Engineering an antibody Fv against a TF-B3 domain-containing protein

The target was a TF-B3 domain-containing protein from the willow family, Salicaceae, possibly represented here by a single domain.

Target sequence: MEQVAMEKALSKSDATNNRMELPMESLRNFPIPDGQNYFEFVAMDTVDRPWEFKVSTRNEGKYKKPWMSGQWGSYAHEKGLKKGDRVKLIMQVEGNGVRSYRITAERNLAMGIWIPVEDFAS

Starting Fv: VH: EVQLVQSGAEVKKPGASVKVSCKASGYTSLIGPIHWVRQAPGQGLEWIGYIIPNFDKTTYRRKFQGRVTMTADTSTSTVYMELSSLRSEDTAVYYCARLFFGDGDGGAFDYWGQGTLVTVSS VL: DVQVTQSPSSLSASVGDRVTITCRSSQSVSYYNGINRLSWYLHKPGKAPQLLIYEASTRASGVPDRFSGSGSGTDFTLTISSLQPEDFATYYCQQNNGQTYTFGQGTKVEIK

Modelled complex:
């Protein structure tokens, strides 16, 4: 079953740093194993290029502060992402419980018209 | 944590093929790439390529294109590397490995299998 | 394709010596954010390679502080400040440009 695992409009720091702040409600879709504070996975982009990501948590008092790192900085840089771009991770849970991820990024041209960021490169 | 366990040593004649296995454990799925690296006697480490098991996606170093085939069996958390048309120069220890990422996106191989010796001799 | 060259190919040293190994990449491994995609490994016969340094200068977990890495762009150095008996091994640098993974030829550190 395919579902949106994470969706956000990027902040400036998300687009320029080596990591992106993960929405707290999205954390359930990146199951961190017991005994560690991170979950590693691959997401395929819209041109079938693989990207390795890591979702991590750190306690800030009684709250977790999740973020995504790994090749996030590379992805943001190579896709030319900027503040306001919309990033989605799409998850499919296989019959054996394994999660497969895809990543898309879109830019608002005008008035809620979103197009893939890759279309700006051609 | 990831543990990678490889199949035992092999002795082959020139022109034959060899298939080495690498079973992952402690990693809840084979959703990340598994890389293969070899070391021939008196030589350095040489990267061969990787497979992304969930997507059945492979990338091979150009030198090995056409002679190497990587496959995966996600039900047993096992990947395979098959090298065909063996020559004496293919005598080496073959390792499977996974990347580790720190805070940046400059991944490095921190998870290694124990190695599999493949000997090609008349 | 990126080529990676180590120097020296071998050296002889005594316990307590300071050892320096250099690594040169044919292309800059410095990424857009200043991170150098270069790592160092220790390899002993019969054992899997062990990661020592990643991102040019960061020690991997559990690696003693006598190991340090430095450099940027194309030129990198691994330094062992005081060689110990367990440090006699072959050392490799390795670049990762996101597409290919290239190891240097190796530097064998032998007991004098």
């Amino acid at each position: 079953m395919e579902q949106v695992a994470m969706e956000k409009a990027l902040s400036k720091s998300d687009a320029t740093n080596n990591r992106m702040e993960l929405p707290m409600e999205s954390l359930r879709n990146f199951p961190i194993p017991d005994g560690q504070n991170y979950f590693e996975f691959v997401a395929m982009d819209t041109v079938d290029r693989p990207w390795e990501f890591k979702v991590s948590t750190r306690n800030e008092g009684k709250y977790k502060k999740p973020w995504m790192s790994g090749q996030w900085g590379s992805y943001a840089h190579e896709k030319g992402l900027k503040k306001g771009d919309r990033v989605k991770l799409i998850m499919q849970v296989e019959g054996n419980g394994v999660r497969s991820y895809r990543i898309t990024a879109e830019r608002n041209l005008a008035m809620g018209i979103w197009i893939p960021v890759e279309d700006f490169a051609s | 944590e990831v543990q990678l366990v490889q199949s035992g040593a092999e002795v082959k004649k020139p022109g034959a093929s060899v298939k080495v296995s690498c079973k992952a454990s402690g990693y809840t799925s084979l959703i990340g790439p598994i890389h293969w690296v070899r070391q021939a006697p008196g030589q350095g480490l040489e990267w061969i390529g990787y497979i992304i098991p969930n997507f059945d996606k492979t990338t091979y170093r150009r030198k090995f294109q056409g002679r190497v085939t990587m496959t995966a069996d996600t039900s047993t958390s096992t990947v395979y590397m098959e090298l065909s048309s063996l020559r004496s120069e293919d005598t080496a220890v073959y390792y499977c490995a996974r990347l580790f990422f720190g805070d940046g996106d400059g991944g490095a191989f921190d998870y290694w299998g124990q190695g599999t010796l493949v000997t090609v001799s008349s | 394709d990126v080529q990676v060259t180590q120097s020296p190919s071998s050296l002889s040293a005594s316990v307590g010596d300071r050892v320096t190994i250099t690594c040169r990449s044919s292309q800059s491994v410095s990424y857009y954010n200043g991170i150098n995609r270069l790592s160092w490994y220790l390899h002993k016969p019969g054992k899997a390679p062990q990661l020592l340094i990643y991102e040019a200068s960061t020690r991997a977990s559990g690696v003693p502080d006598r190991f340090s890495g430095s450099g940027s762009g194309t030129d990198f150095t691994l330094t062992i400040s005081s060689l110990q008996p367990e440090d006699f091994a072959t050392y490799y640098c390795q670049q990762n440009n996101g597409q290919t993974y290239t190891f240097g030829q190796g530097t064998k550190v032998e007991i004098k």

The site spanned β-strands, where nonpolar Met44 and Pro50 lay alongside acidic Glu40 and Glu52, and a helix bearing Gly73, Ser74, His77 and Glu78. Binder residues carry the prefix H: (heavy chain) or L: (light chain), target residues carry none, and numbering is sequential along each chain. All structures were predicted and all binding outcomes inferred from them, with nothing measured. Each round modified the best design so far, called the template.

1. H:Pro33Lys replaced a CDR-H1 proline that rested against Glu52. With lysine in place, predicted binding was stronger, and this variant became the template. The lysine lay against Pro50 and formed a salt bridge with Glu52, while H:Phe101 traded Gln71 for Glu40. Greater reach and a complementary charge probably helped.

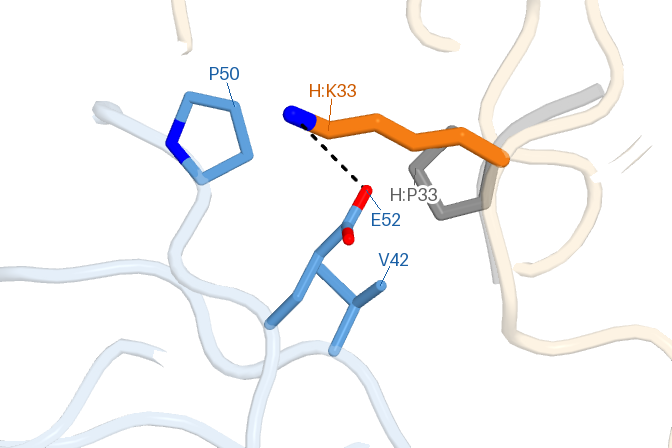
H:Pro33Lys, with the old side chain gray, the new one orange, and target residues Val42, Pro50 and Glu52 blue. Throughout, dashed lines are the polar contacts of just the one model drawn; the discussion ignores those that don't recur across predictions.

2. H:Arg98Tyr, L:Tyr32Gln and L:Asn33Ser came together. The arginine had formed a salt bridge with Glu40, the tyrosine had covered Gly73, Ser74 and His77 and hydrogen-bonded to the helix backbone, and the asparagine had bonded to Asn18. Predicted affinity fell sharply. H:Tyr98 hydrogen-bonded to Glu40, L:Gln32 held only His77, and L:Ser33 merely grazed Asn18. Losing the charge pair and the helix coverage could both have mattered.

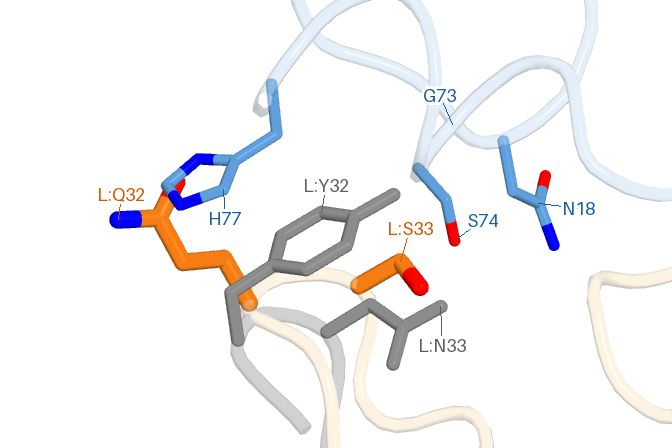
L:Tyr32Gln and L:Asn33Ser beside Asn18, Gly73, Ser74 and His77.

3. H:Ile31Leu altered a residue lying against Phe39 and Phe41, and H:Phe100His one with no stable contact. Against the template, the variant tied on predicted affinity and was set aside. Leucine kept both rings, reached Arg99 and made a main-chain hydrogen bond with Val42, while histidine met Tyr38. The added contacts brought no evident benefit.

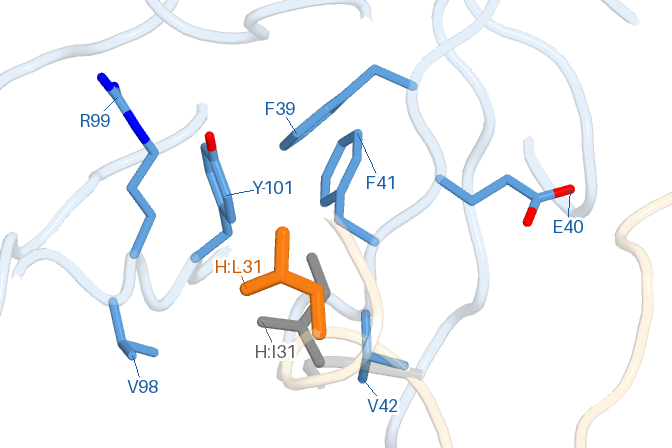
H:Ile31Leu among Phe39, Phe41, Val42 and Arg99.

4. H:Phe55Arg, L:Tyr32Ser and L:Arg37Ile changed, respectively, a CDR-H2 ring seated on Val42, Met44 and Ser100, the helix-binding tyrosine, and a residue without a steady partner. Predicted binding was far weaker than for the template, and the Fv could not be placed reliably. A charge on a largely nonpolar patch and the missing tyrosine ring were both plausible causes.

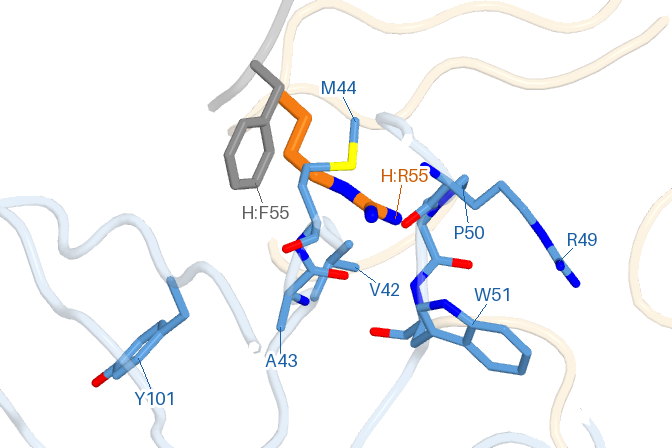
H:Phe55Arg, laid onto the template's pose, near Val42, Met44 and Pro50.

5. H:Asp105Arg replaced a CDR-H3 aspartate that touched Gln71 and hydrogen-bonded to Ser74. With arginine introduced, computed affinity fell steeply, and no dependable binding mode emerged. A small acidic group often suits the start of a helix, where a long cation probably fitted neither the space nor the local polarity.

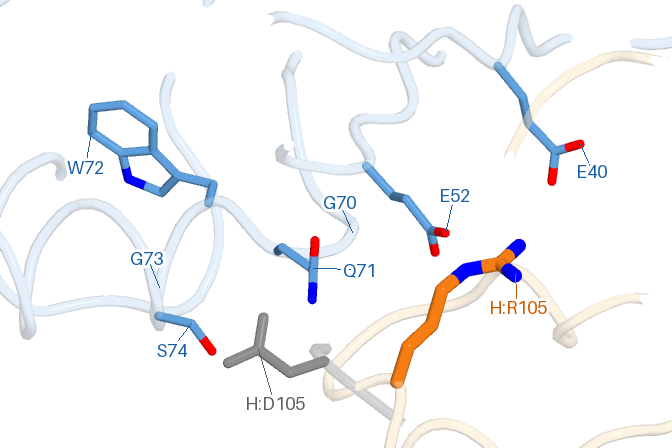
H:Asp105Arg near Gln71, Gly73 and Ser74.

6. H:Gly106Tyr enlarged a CDR-H3 residue that had no lasting target contact. The variant tied with the template on predicted affinity and was not kept. Tyrosine found no partner either, suggesting room for bulk but little to gain.

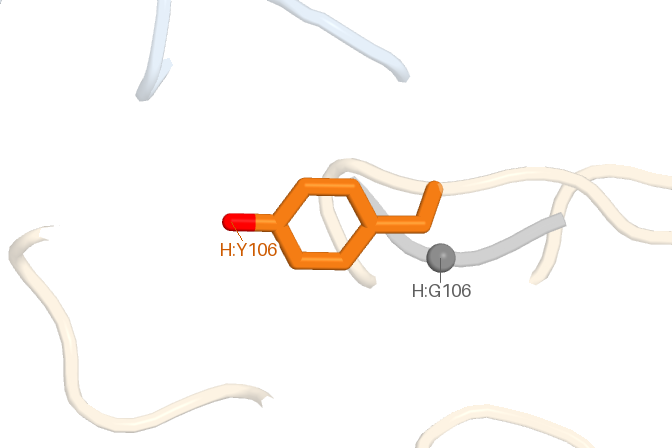
H:Gly106Tyr, with no target residue close enough to draw.

7. H:Lys33Gln, H:Asn54Asp and H:Gly104Val were combined. Lysine had engaged Pro50 and Glu52, asparagine had bonded to the Arg99 backbone, and glycine had brushed Gly70. Modelled binding was weaker than for the template. H:Gln33 and H:Asp54 lost their hold, H:Val104 only grazed Asn18, and the salt bridge from H:Arg98 to Glu40 disappeared. A more negative binder may have suited these acidic strands poorly.

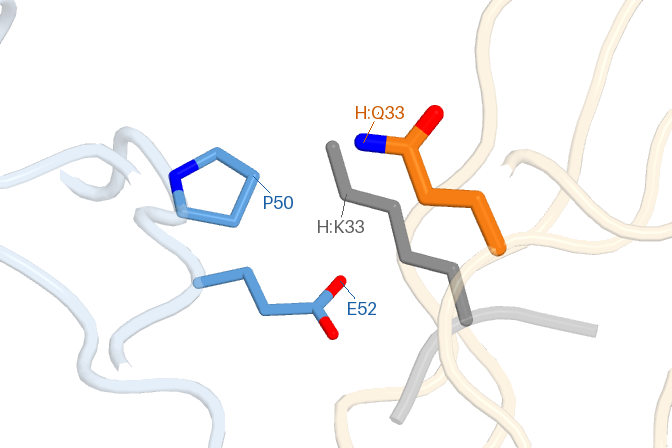
H:Lys33Gln beside Pro50 and Glu52.

8. H:Gly102Trp, H:Asp105Asn and L:Tyr32Asn replaced a glycine that skimmed Lys54, the aspartate bonded to Ser74, and the tyrosine on the helix. Predicted affinity fell greatly, leaving no trustworthy pose. Disturbed helix contacts or crowding by tryptophan could have been responsible.

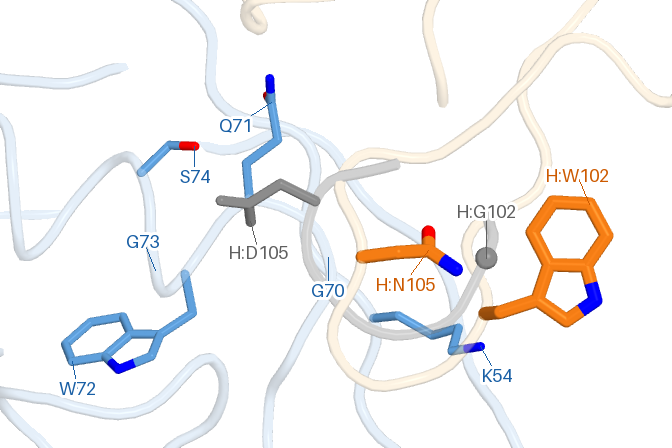
H:Asp105Asn and H:Gly102Trp near Lys54, Gln71 and Ser74.

9. H:Thr28Glu changed a residue at the edge of Phe39, and H:Phe55Leu the ring on Val42, Met44 and Ser100. Against the template, the variant lost on predicted affinity. Glutamate scarcely reached Glu40, and leucine retained only Met44. Reduced packing, perhaps with repulsion between the glutamates, was the likely cost.

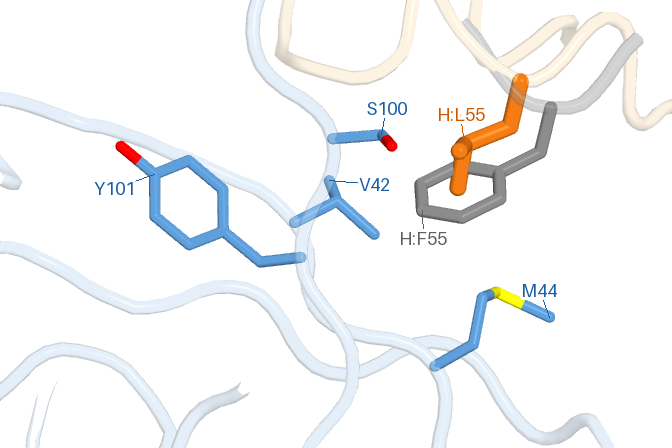
H:Phe55Leu beside Val42, Met44 and Ser100.

10. H:Ile52Trp replaced a CDR-H2 side chain nestled against Val42 and Pro50. With tryptophan in place, binding was predicted to be much weaker, and the complex could not be modelled with confidence. The indole was probably too large for the space that isoleucine filled.

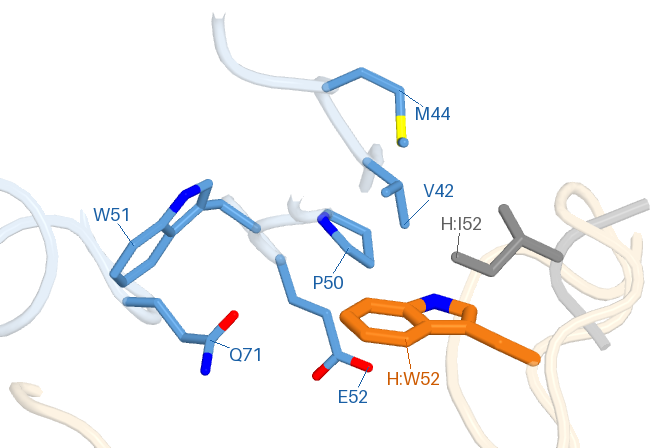
H:Ile52Trp near Val42, Met44 and Pro50.

11. H:Gly32Ser added a small side chain where glycine had lightly touched Val42. Computed affinity held steady, so the round 1 design remained the template. Serine made the same marginal contact and was apparently too short to add packing.

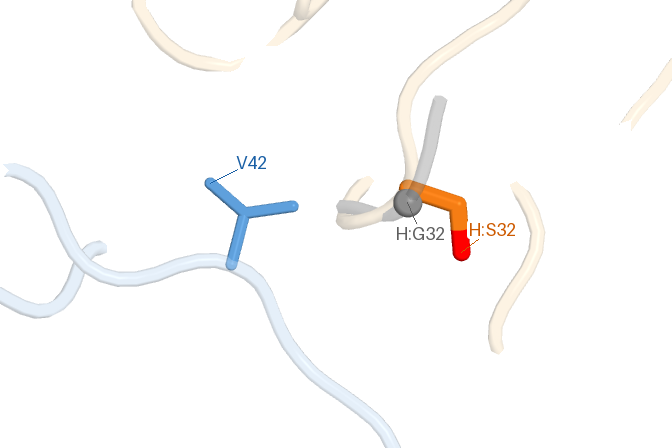
H:Gly32Ser beside Val42.

12. H:Phe55Tyr added a hydroxyl to the ring on Val42, Met44 and Ser100, while H:Asp103Ser removed a charge with no steady partner. The variant won on predicted affinity and became the template. Tyrosine preserved the packing and hydrogen-bonded to the Val42 and Tyr101 backbones, serine stayed free, and H:Lys33 let go of Glu52. Either the new bonds or the reduced negative charge could have supplied the gain.

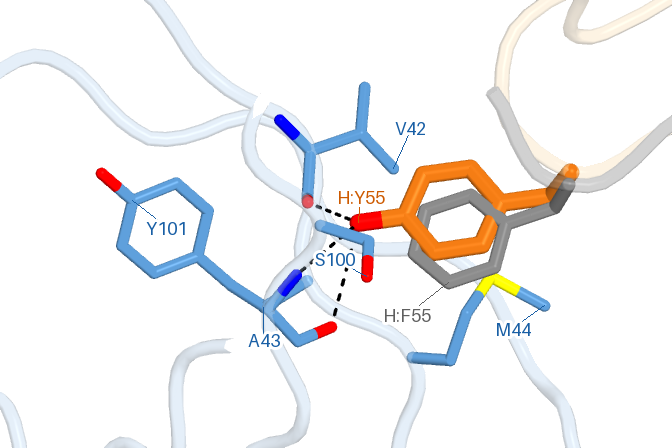
H:Phe55Tyr among Val42, Met44, Ser100 and Tyr101.

13. H:Tyr55Leu, H:Gly104His and L:Tyr31Ser replaced that new tyrosine, a glycine grazing Gln71, and a CDR-L1 tyrosine that lay on Ser74 and bonded to Glu78. Predicted binding was far weaker than for the template. Leucine kept Met44 and Ser100 but lost Val42 and the backbone bonds, histidine only brushed Asn18 and Gly70, and serine made no stable contact. Removing both rings probably outweighed the restored salt bridge from H:Lys33 to Glu52.

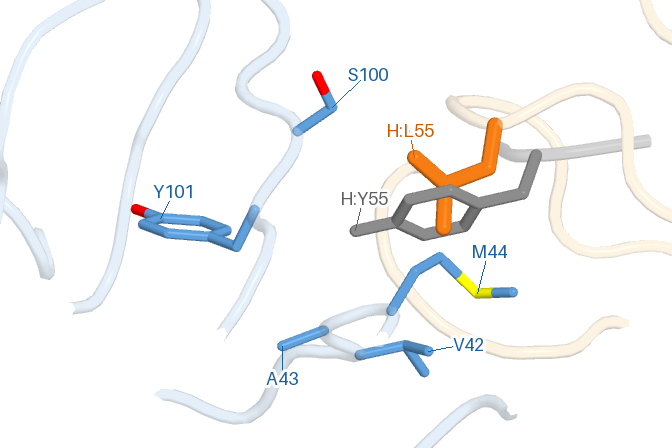
H:Tyr55Leu near Val42, Met44, Ser100 and Tyr101.

14. H:Gly106Tyr and H:Ala108Ser altered CDR-H3 residues that made no persistent contact. Expected affinity held steady, and the template was retained. Neither new side chain engaged the target, consistent with round 6, although L:Tyr31 gained a hydrogen bond to Ser74.

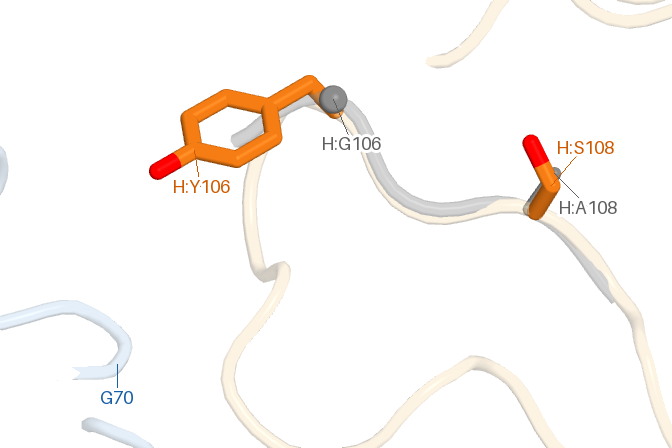
H:Gly106Tyr and H:Ala108Ser with Gly70.

15. H:Tyr55Leu was paired with L:Tyr31Asn, replacing the ring on the Val42 patch and the ring at Ser74 and Glu78. The variant lost heavily on predicted affinity. Leucine held only Met44, and asparagine hardly reached Ser74. Salt bridges formed from H:Lys33 to Glu52 and from H:Lys57 to Asp48, but apparently could not compensate for the tyrosines.

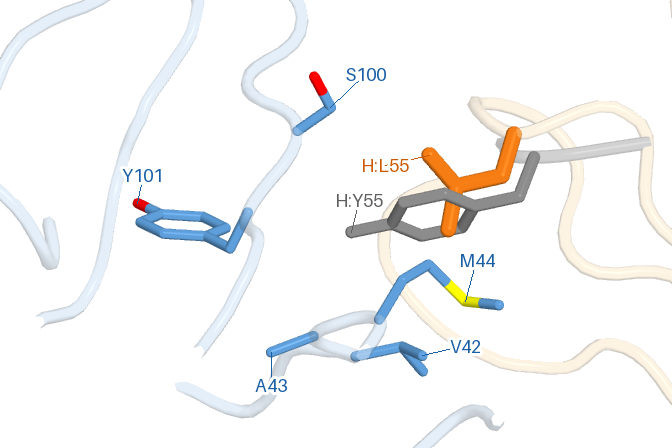
H:Tyr55Leu beside Val42, Met44 and Tyr101.

16. H:Ile31Gln changed a residue then resting on Glu40 and Phe41, and H:Gly32Leu one that skirted Val42 and Glu52. With both in place, predicted binding was stronger, giving a new template. H:Gln31 lay against Phe41 and Val98, bonded to the Glu40 backbone and paired its main chain with that of Val42. H:Leu32 covered Glu40 and Phe41, while H:Thr28 gained Phe39 and H:Leu30 gained Val98. The pair seemed to seat CDR-H1 more fully on the strands.

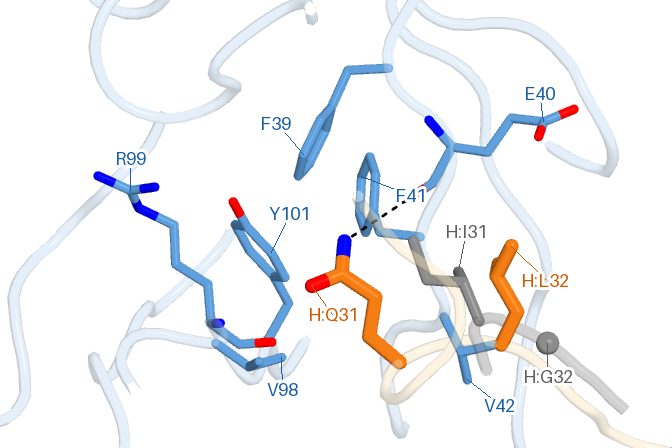
H:Ile31Gln and H:Gly32Leu among Glu40, Phe41, Val42 and Val98.

17. H:Gln31Leu, H:Tyr55Phe and L:Asn97Asp replaced the glutamine bonded to Glu40, the tyrosine bonded to Val42 and Tyr101, and a CDR-L3 residue without steady contact. Predicted affinity rose, and all three were kept. Leucine lay against Phe39 and Phe41 and retained the main-chain bond to Val42, phenylalanine preserved the ring's packing, and aspartate remained free. H:Tyr27 gained a bond to the Arg99 backbone. Better nonpolar matching may have helped, though no replacement was isolated, and the hydroxyl of H:Tyr55 appeared dispensable here.

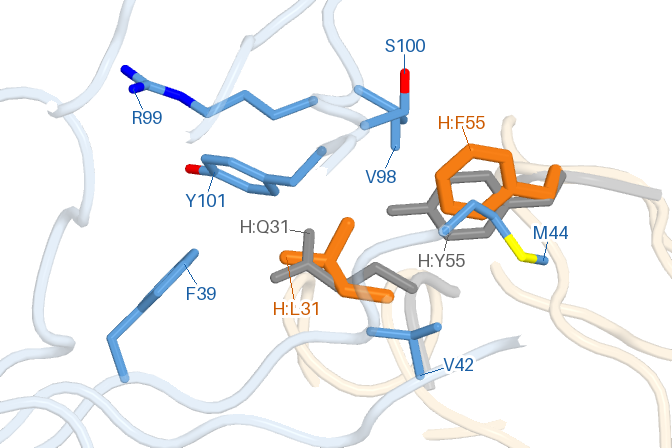
H:Gln31Leu and H:Tyr55Phe near Phe39, Val42, Met44 and Ser100.

The round 17 design was the best overall, with a confidently modelled interface and far stronger predicted binding than the starting Fv. It carried H:Ile31Leu, H:Gly32Leu, H:Pro33Lys, H:Asp103Ser and L:Asn97Asp.

Final Fv: VH: EVQLVQSGAEVKKPGASVKVSCKASGYTSLLLKIHWVRQAPGQGLEWIGYIIPNFDKTTYRRKFQGRVTMTADTSTSTVYMELSSLRSEDTAVYYCARLFFGSGDGGAFDYWGQGTLVTVSS VL: DVQVTQSPSSLSASVGDRVTITCRSSQSVSYYNGINRLSWYLHKPGKAPQLLIYEASTRASGVPDRFSGSGSGTDFTLTISSLQPEDFATYYCQQNDGQTYTFGQGTKVEIK

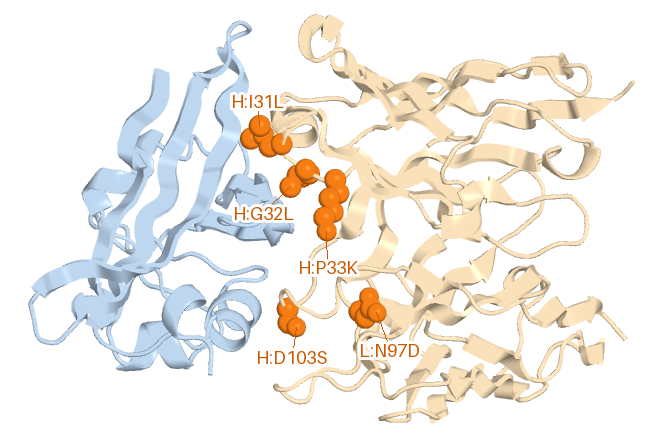
The final complex, with the target pale blue, the binder pale orange, and side chains that differ from the start as orange spheres.

The predictions favored a binder that held both the strands and the helix. On the strands, this meant nonpolar H:Leu31 and H:Leu32 over the stretch from Phe39 to Phe41, a long H:Lys33 across Pro50 and Glu52, compact H:Ile52, and phenylalanine or tyrosine at H:55 over Val42 and Met44. H:Arg98 paired with Glu40, and H:Phe101 added aromatic packing nearby. At the helix, the predictions favored the rings of L:Tyr31 and L:Tyr32 and the small, acidic H:Asp105. They most clearly disfavored tryptophan at H:52 and arginine at H:105. Every variant lacking a ring at H:55, L:31 or L:32 also fared worse in the models, although those replacements always came with others.